# Shaping a minibinder for the glutamine synthetase beta-grasp domain

Our target is the GS beta-grasp domain of glutamine synthetase from Pyrococcus abyssi.

Target sequence: RSPKFVQLIFVDINGMPKGMEIPASRLQEAIEDGISFDGSSVPGFQGIEDSDLIFKADPDTYVEVPWDNVARVYGYIYKDGK

Starting minibinder, 72 residues: SEEEEEEIEEWKEELLEKLKGYPKREAKMILRISIRFFEIQLEEEDYGEFGMTKKQVESKLKIVRAILKELN

This is the structural model for those sequences.
């Protein structure tokens, strides 16, 4: 039974771990294209809230967390137009 | 400065506290991502865009590397 959501784990501009969730159906998009989000919605990115941010997943980090009924994947944050 | 050192120490304590919420393997992954993030900031010289000085980034990078080494 596969998780319905994937937790995206990344670091903020201070190097602190942060996370957000996406539907599992968007995981491939996160790996191939990246997921765009608004920097003003995430604590720790307030200094760059003028730009859309992109999370790019590293598929080799994918892990299922059975006791939480979720999967996690780690990745990096980029500024759009970087 | 003493203010910068206090801020960095508080940052280190917060990082260590957040890492407790992860299994050791995942904590190491987080640390490697942080290391790479700080390395890129120094390479691109864009730390000022994120409100940090070069020295602050270098200090944080050193701390994260030390924490990762302790977990190995």
């Amino acid at each position: 039974r596969s998780p319905k959501f994937v937790q995206l784990i990344f670091v903020d501009i201070n190097g602190m771990p942060k996370g957000m969730e996406i539907p599992a159906s968007r995981l491939q998009e996160a790996i191939e294209d990246g997921i765009s989000f608004d920097g003003s919605s995430v604590p720790g990115f307030q200094g760059i809230e003028d730009s859309d941010l992109i999370f790019k997943a590293d598929p080799d980090t994918y892990v299922e967390v059975p006791w939480d009924n979720v999967a996690r994947v780690y990745g990096y944050i980029y500024k759009d137009g970087k | 400065s003493e203010e910068e050192e206090e801020e960095i120490e508080e940052w280190k304590e917060e990082l260590l506290e957040k890492l407790k919420g992860y299994p050791k393997r995942e904590a190491k992954m987080i640390l490697r991502i942080s290391i790479r993030f700080f390395e890129i900031q120094l390479e691109e010289e864009d730390y000022g865009e994120f409100g940090m000085t070069k020295k602050q980034v270098e200090s944080k990078l050193k701390i994260v590397r030390a924490i990762l080494k302790e977990l190995n």

Every structure and every verdict on binding here comes from computational prediction, and none has been measured.

## 1. Y22F, I33K and S34A

We begin with three binder mutations. Y22F alters a loop residue that grazes target I9, P17 and Y74. On helix 2, I33K replaces an isoleucine resting on target V11, Y74 and Y76, and S34A removes a hydrogen bond to the backbone of target G15.

Predicted binding is reduced, so the starting design remains our best so far, the incumbent. Binder K33 forms a salt bridge with target D58 but leaves V11, which binder A34 now touches. The new charge pair may not repay the lost hydrophobic packing.

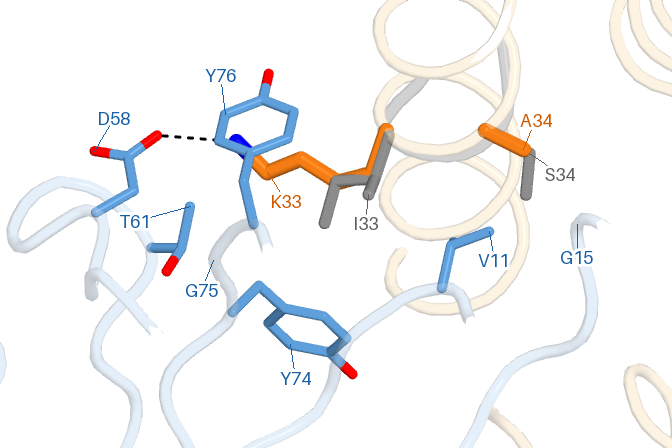
I33K and S34A near target V11, G15, D58, Y74 and Y76, with old side chains gray, new ones orange and target residues blue. The close-ups each come from a single predicted structure, whose polar contacts are dashed; only those that persist from model to model count as bonds in the text.

## 2. E14V, E26N and S34E

E14V changes a helix 1 residue lying against target M16. E26N replaces a glutamate that pairs with target R72 and hydrogen-bonds to Y74, and S34E puts a charge beside target G15.

This mutant ranks far lower. Its placement is too uncertain to read contacts from, but we can suspect the missing charge at 26 or crowding at 34.

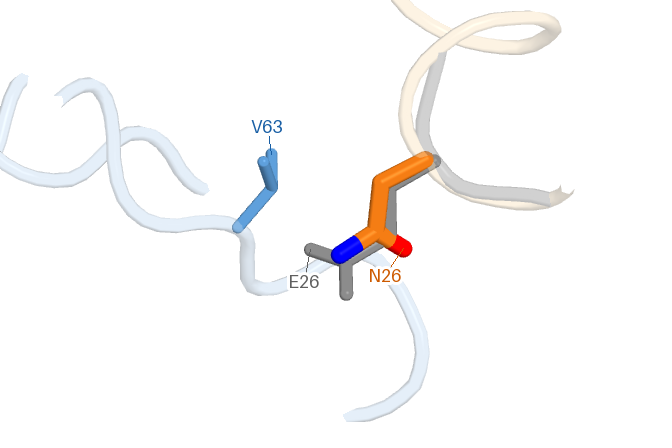
E26N with target V63, the old binder laid onto the new pose.

## 3. K18I, I30V and R36L

Both chains have a K18, and the two positive charges sit close together. K18I replaces the binder's, which touches target M16 and P17. I30V trims a contact with target P17 and Y74, and R36L changes the residue against target Y76.

The combination is predicted to diminish binding. No reliable arrangement emerges, so we cannot say which mutation costs us.

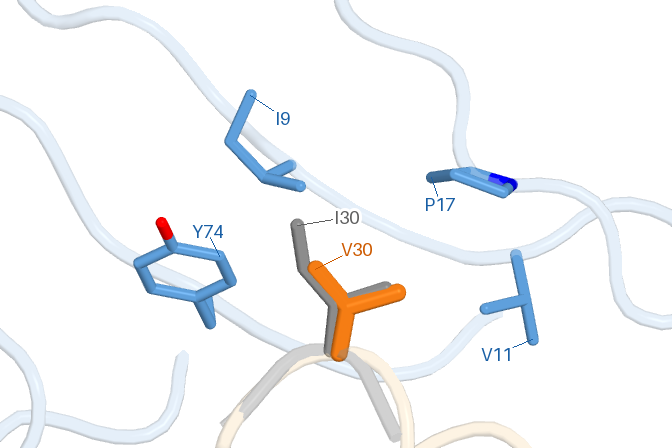
I30V among target I9, V11, P17 and Y74.

## 4. E26W and S34F

Now consider two aromatic rings. E26W replaces the partner of target R72 and Y74, and S34F replaces the serine bonded to target G15.

The pair is predicted to be strongly deleterious, and the binder has no dependable position. As in mutant 2, we have removed the acid and enlarged residue 34 together, so either could be responsible.

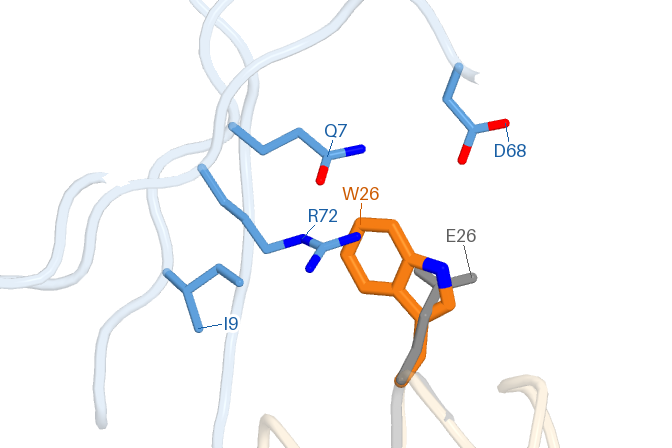
E26W near target Q7, I9, D68 and R72, the old binder laid onto the new pose.

## 5. Y22F and I33V

Y22F again removes the hydroxyl from the ring skimming target I9, P17 and Y74. I33V takes one carbon from the side chain on target V11, Y74 and Y76.

These mutations are predicted to destabilize the complex. Binder F22 makes no lasting contact, and V33 keeps both target tyrosines but loses V11. Binder F37 and F50 also slip off target I13. Perhaps valine is too short to span this patch, although Y22F, shared with mutant 1, is a suspect too.

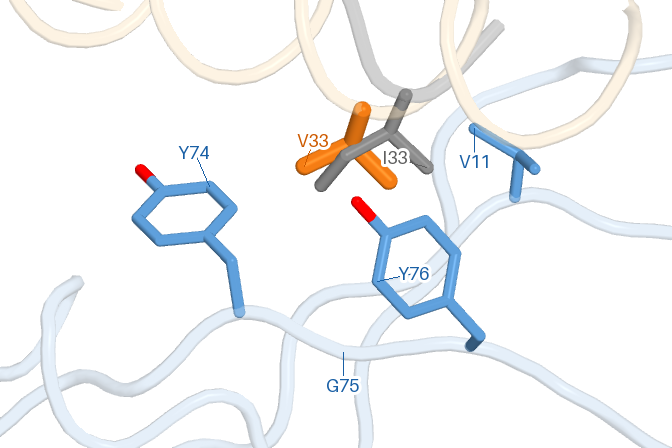
I33V beside target V11, Y74, G75 and Y76.

## 6. W11F, E26Q and M29S

W11F replaces a tryptophan that touches target M16 and hydrogen-bonds to the N14 backbone. E26Q neutralizes the partner of target R72, and M29S shortens a side chain covering target T61 and Y74.

Predicted binding is sharply reduced, with no trustworthy pose. Phenylalanine lacks the indole NH, glutamine lacks the charge, and serine offers little nonpolar surface, so several losses may add up.

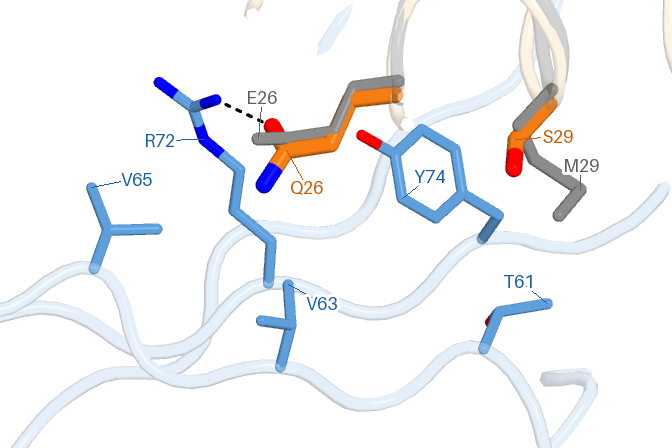
E26Q and M29S near target T61, V63, R72 and Y74.

## 7. K18Q and S34A

K18Q removes the binder's charge beside target M16, P17 and K18. S34A gives up the hydrogen bond to target G15.

Predicted binding is essentially unchanged, and we keep the incumbent. Binder Q18 still rests on target P17, while A34 only brushes target V11 and G15. Unless their effects cancel, neither the like charges nor the serine's hydrogen bond seems to matter much.

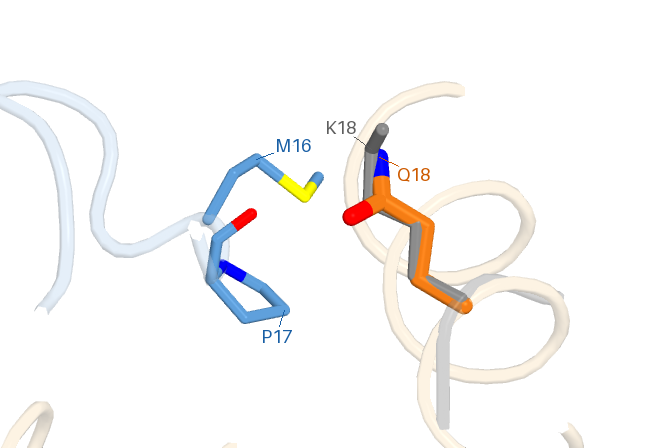
K18Q next to target M16 and P17.

## 8. P23E and I33L

P23E changes a loop proline in faint contact with target R72. I33L moves the branch point of the side chain on target V11, Y74 and Y76.

The pair is predicted to be roughly neutral and is not kept. Leucine retains all three partners, and binder E23 reaches target W67. Compare valine and lysine, which both lose V11: position 33 appears to suit a hydrophobic residue of about this size.

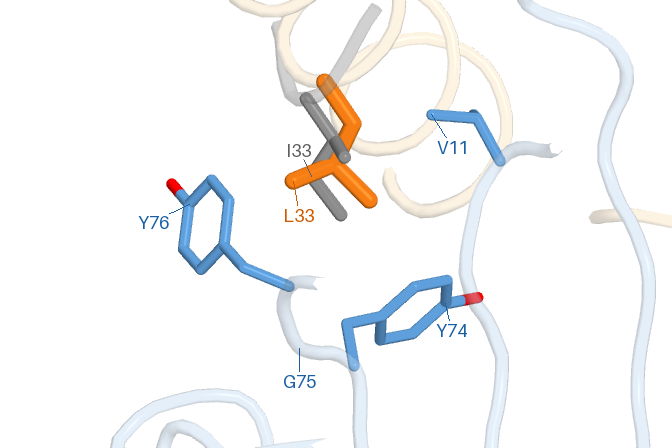
I33L against target V11, Y74, G75 and Y76.

## 9. I30F, E49Q and K60R

I30F enlarges the residue on target P17 and Y74. On helix 3, E49Q neutralizes the salt-bridge partner of target K79, and on helix 4, K60R changes a lysine that just reaches target N14.

The mutant ranks lower. Binder F30 meets target V11, M16 and P17 but leaves Y74. Binder Q49 holds target K79 through packing and a backbone hydrogen bond, and R60 bonds to the target N14 backbone. Meanwhile, binder I33, S34 and F37 each lose a partner, so the ring may be displacing its own helix.

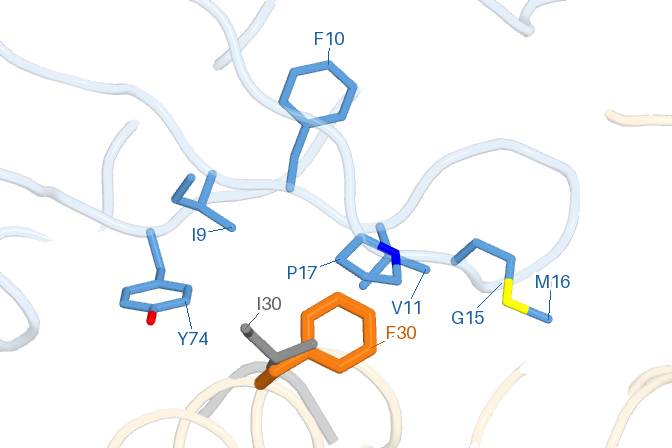
I30F among target V11, M16, P17 and Y74.

## 10. S34A, F38H and F50Y

S34A once more removes the bond to target G15. F38H puts a smaller, polar ring where phenylalanine covers target N14 and G15, and F50Y adds a hydroxyl to the ring on target I13 and I48.

Predicted binding is slightly improved, and this becomes the incumbent. Binder Y50 lies against target I13 and K79, and binder K60 gains a hydrogen bond to the target N14 backbone. Binder A34 and H38 make only glancing contact, so the gain may come from a subtle resettling of the interface.

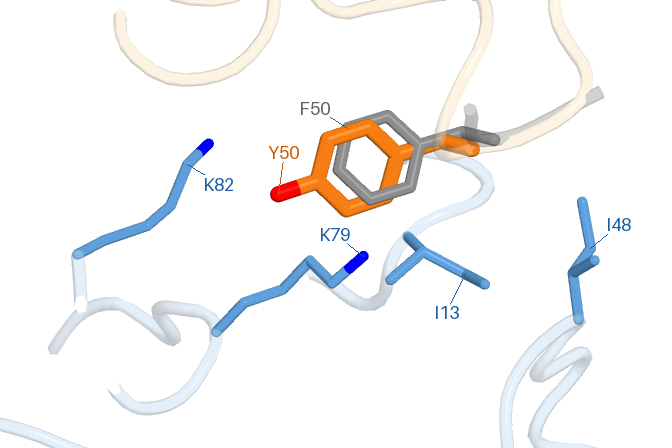
F50Y near target I13, I48, K79 and K82.

## 11. E14V and K60S

E14V changes the glutamate alongside target M16, and K60S shortens the lysine now bonded to target N14.

Together they are predicted to destabilize the complex severely, leaving its geometry unresolved. Serine probably cannot reach as far, and valine is a poorer helix former than glutamate. E14V also appears in mutant 2, but neither case isolates it.

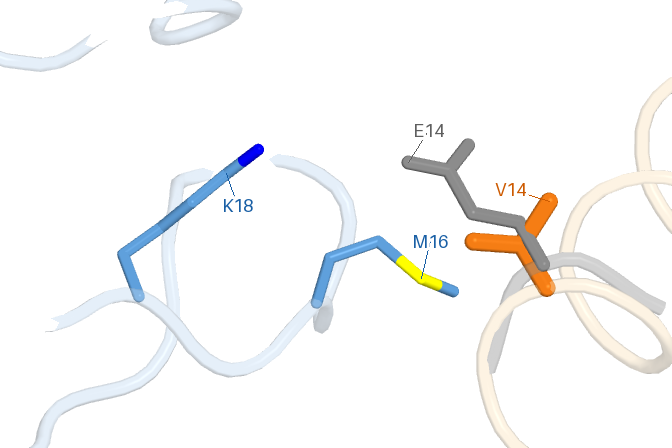
E14V beside target M16 and K18.

## 12. W11I, M29I and F37L

Here come three branched aliphatic residues. W11I replaces the tryptophan at target N14 and M16, M29I the methionine on target T61 and Y74, and F37L the ring over target V11, I13 and G15.

The set is predicted to boost binding, and we carry all three forward. Binder I11 keeps target M16, I29 keeps both its partners, and L37 keeps target V11 and I13. Binder residues 11 and 60 lose their hydrogen bonds, but A34, H38 and Q41 now engage target G15, N14 and I13, respectively. Smaller side chains plausibly let helix 2 settle closer.

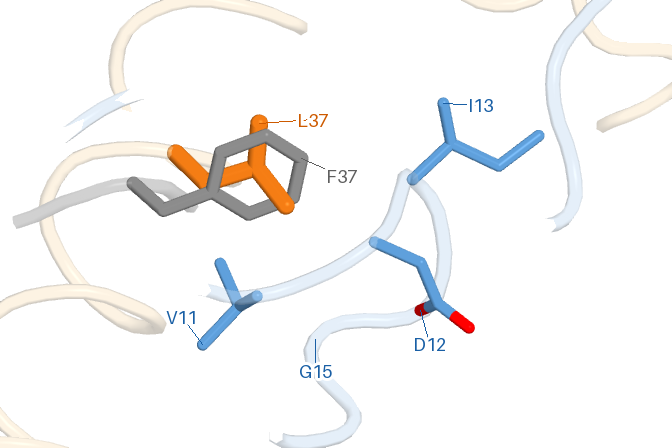
F37L beside target V11, D12, I13 and G15.

## 13. K24R and Q41I

K24R changes a helix 2 residue with no persistent target contact. Q41I removes a hydrogen bond to the backbone of target I13.

This mutant ranks higher and takes over as incumbent. Neither new side chain holds on to the target, so their own contacts do not explain the gain. The effect may be indirect: binder H38 now bonds to the target I13 backbone, and binder E49 regains its salt bridge with target K79.

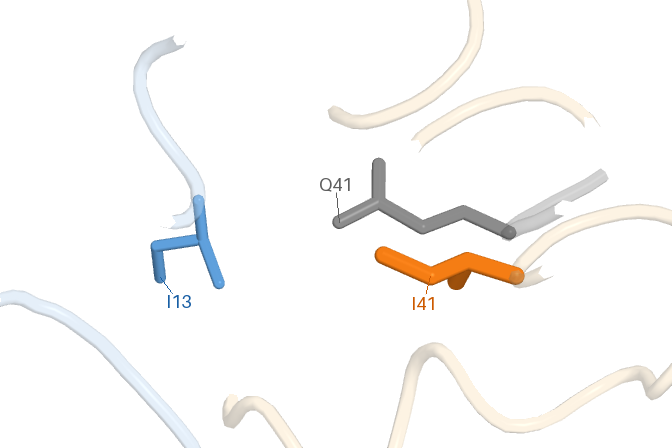
Q41I with target I13.

## 14. I33L and M52K

I33L returns, at a position now touching target V11, Y74, G75 and Y76. With it comes M52K, in a loop that leans on target I13.

The pair is predicted to be deleterious. Binder L33 loses target Y76, and K52 leaves target I13 and only skims N14. Since leucine is tolerated in mutant 8, we might suspect the charge beside a hydrophobic residue, though the surrounding binder has changed too.

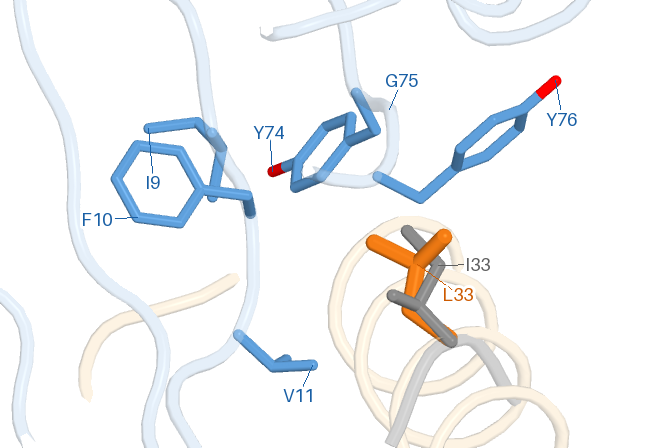
I33L among target V11, Y74, G75 and Y76.

## 15. I11M and Y50F

I11M makes the side chain against target N14 more flexible. Y50F restores the original ring at a position touching target I13, G47 and I48.

Predicted binding is greatly reduced. Binder M11 still meets target N14, and F50 keeps target I13 and I48 but loses G47. The salt bridge from binder E49 to target K79 also disappears. The hydroxyl may help position helix 3, but these modest shifts hardly account for so large a drop.

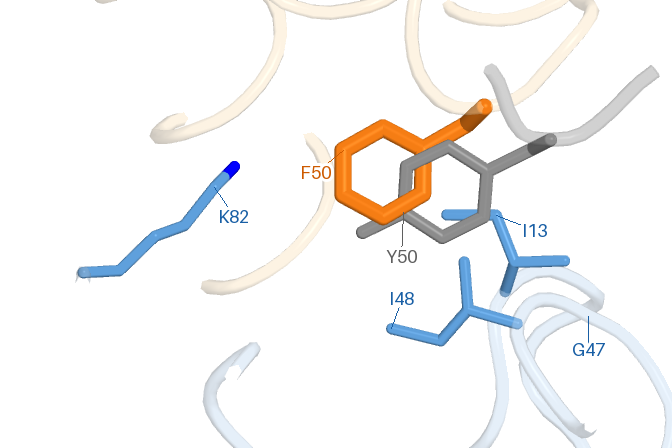
Y50F near target I13, G47, I48 and K82.

## 16. L15I, Y22V and I33L

L15I reshapes the residue on target M16, Y22V removes the ring against target P17, and I33L revisits the patch around target V11 and Y74.

The result ranks far below the incumbent, without a credible docked structure. Beta branching at 15 and shorter reach at 22 could loosen the hold on target M16 and P17, and leucine may contribute as well.

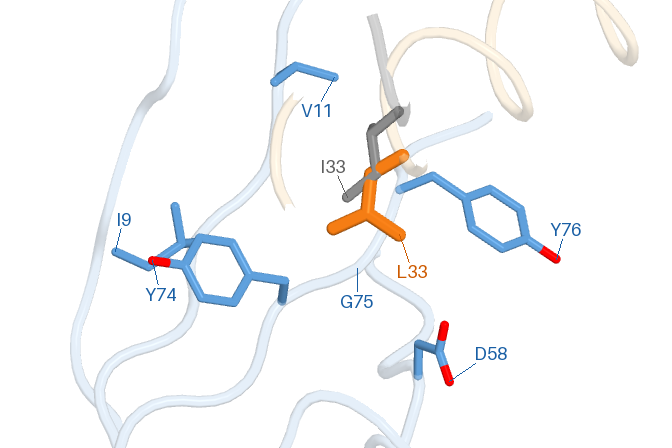
I33L near target I9, V11, Y74 and Y76.

## 17. I11N, P23R and A34Y

I11N makes the residue on target N14 polar. P23R puts a positive charge where proline grazes target R72, and A34Y sets a large ring where alanine meets target V11.

These mutations are predicted to diminish binding drastically, and the pose is uncertain. Crowding at 34 would fit the glutamate and phenylalanine mutants, although each carries other mutations.

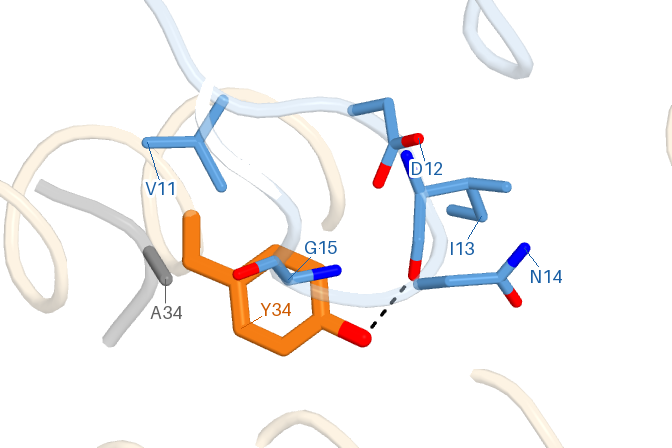
A34Y beside target V11, I13, N14 and G15.

## What this target wants from a binder

Our best design is mutant 13: SEEEEEEIEEIKEELLEKLKGYPRREAKIILRIAIRLHEIILEEEDYGEYGMTKKQVESKLKIVRAILKELN

It carries W11I, K24R, M29I, S34A, F37L, F38H, Q41I and F50Y. It ranks far higher than the start, and its interface is predicted with moderate confidence.

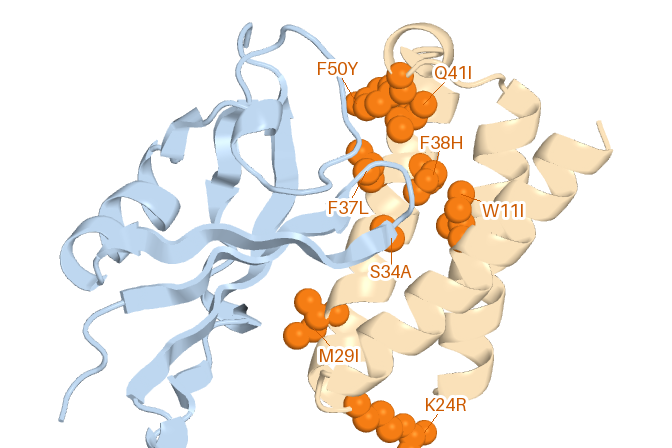
The whole final complex, with the target pale blue, the binder pale orange and side chains that differ from the start as orange spheres.

So what do we take away? Because the mutations come in groups, each positional preference is an inference. The predictions favor a compact aliphatic face on helix 2, with binder I29, I30, I33 and L37 covering target V11, P17, T61, Y74 and Y76, and a small residue at 34. Around this core, binder I11, E14, L15 and Y22 lie along target N14, M16 and P17, while Y50 and M52 supply nonpolar surface for target I13.

The favored design also keeps acids at binder 26 and 49, facing target R72 and K79, and hydrogen-bonding side chains at 38 and 60 for the target I13 backbone and N14.

The predictions argue against bulk at binder 30 or 34, a short or charged residue at 33, lysine at 52, valine at 14, and giving up E26 or the tyrosines at 22 and 50. Above all, they seem to favor a snug fit of helix 2 over extra polar contacts gained at its expense.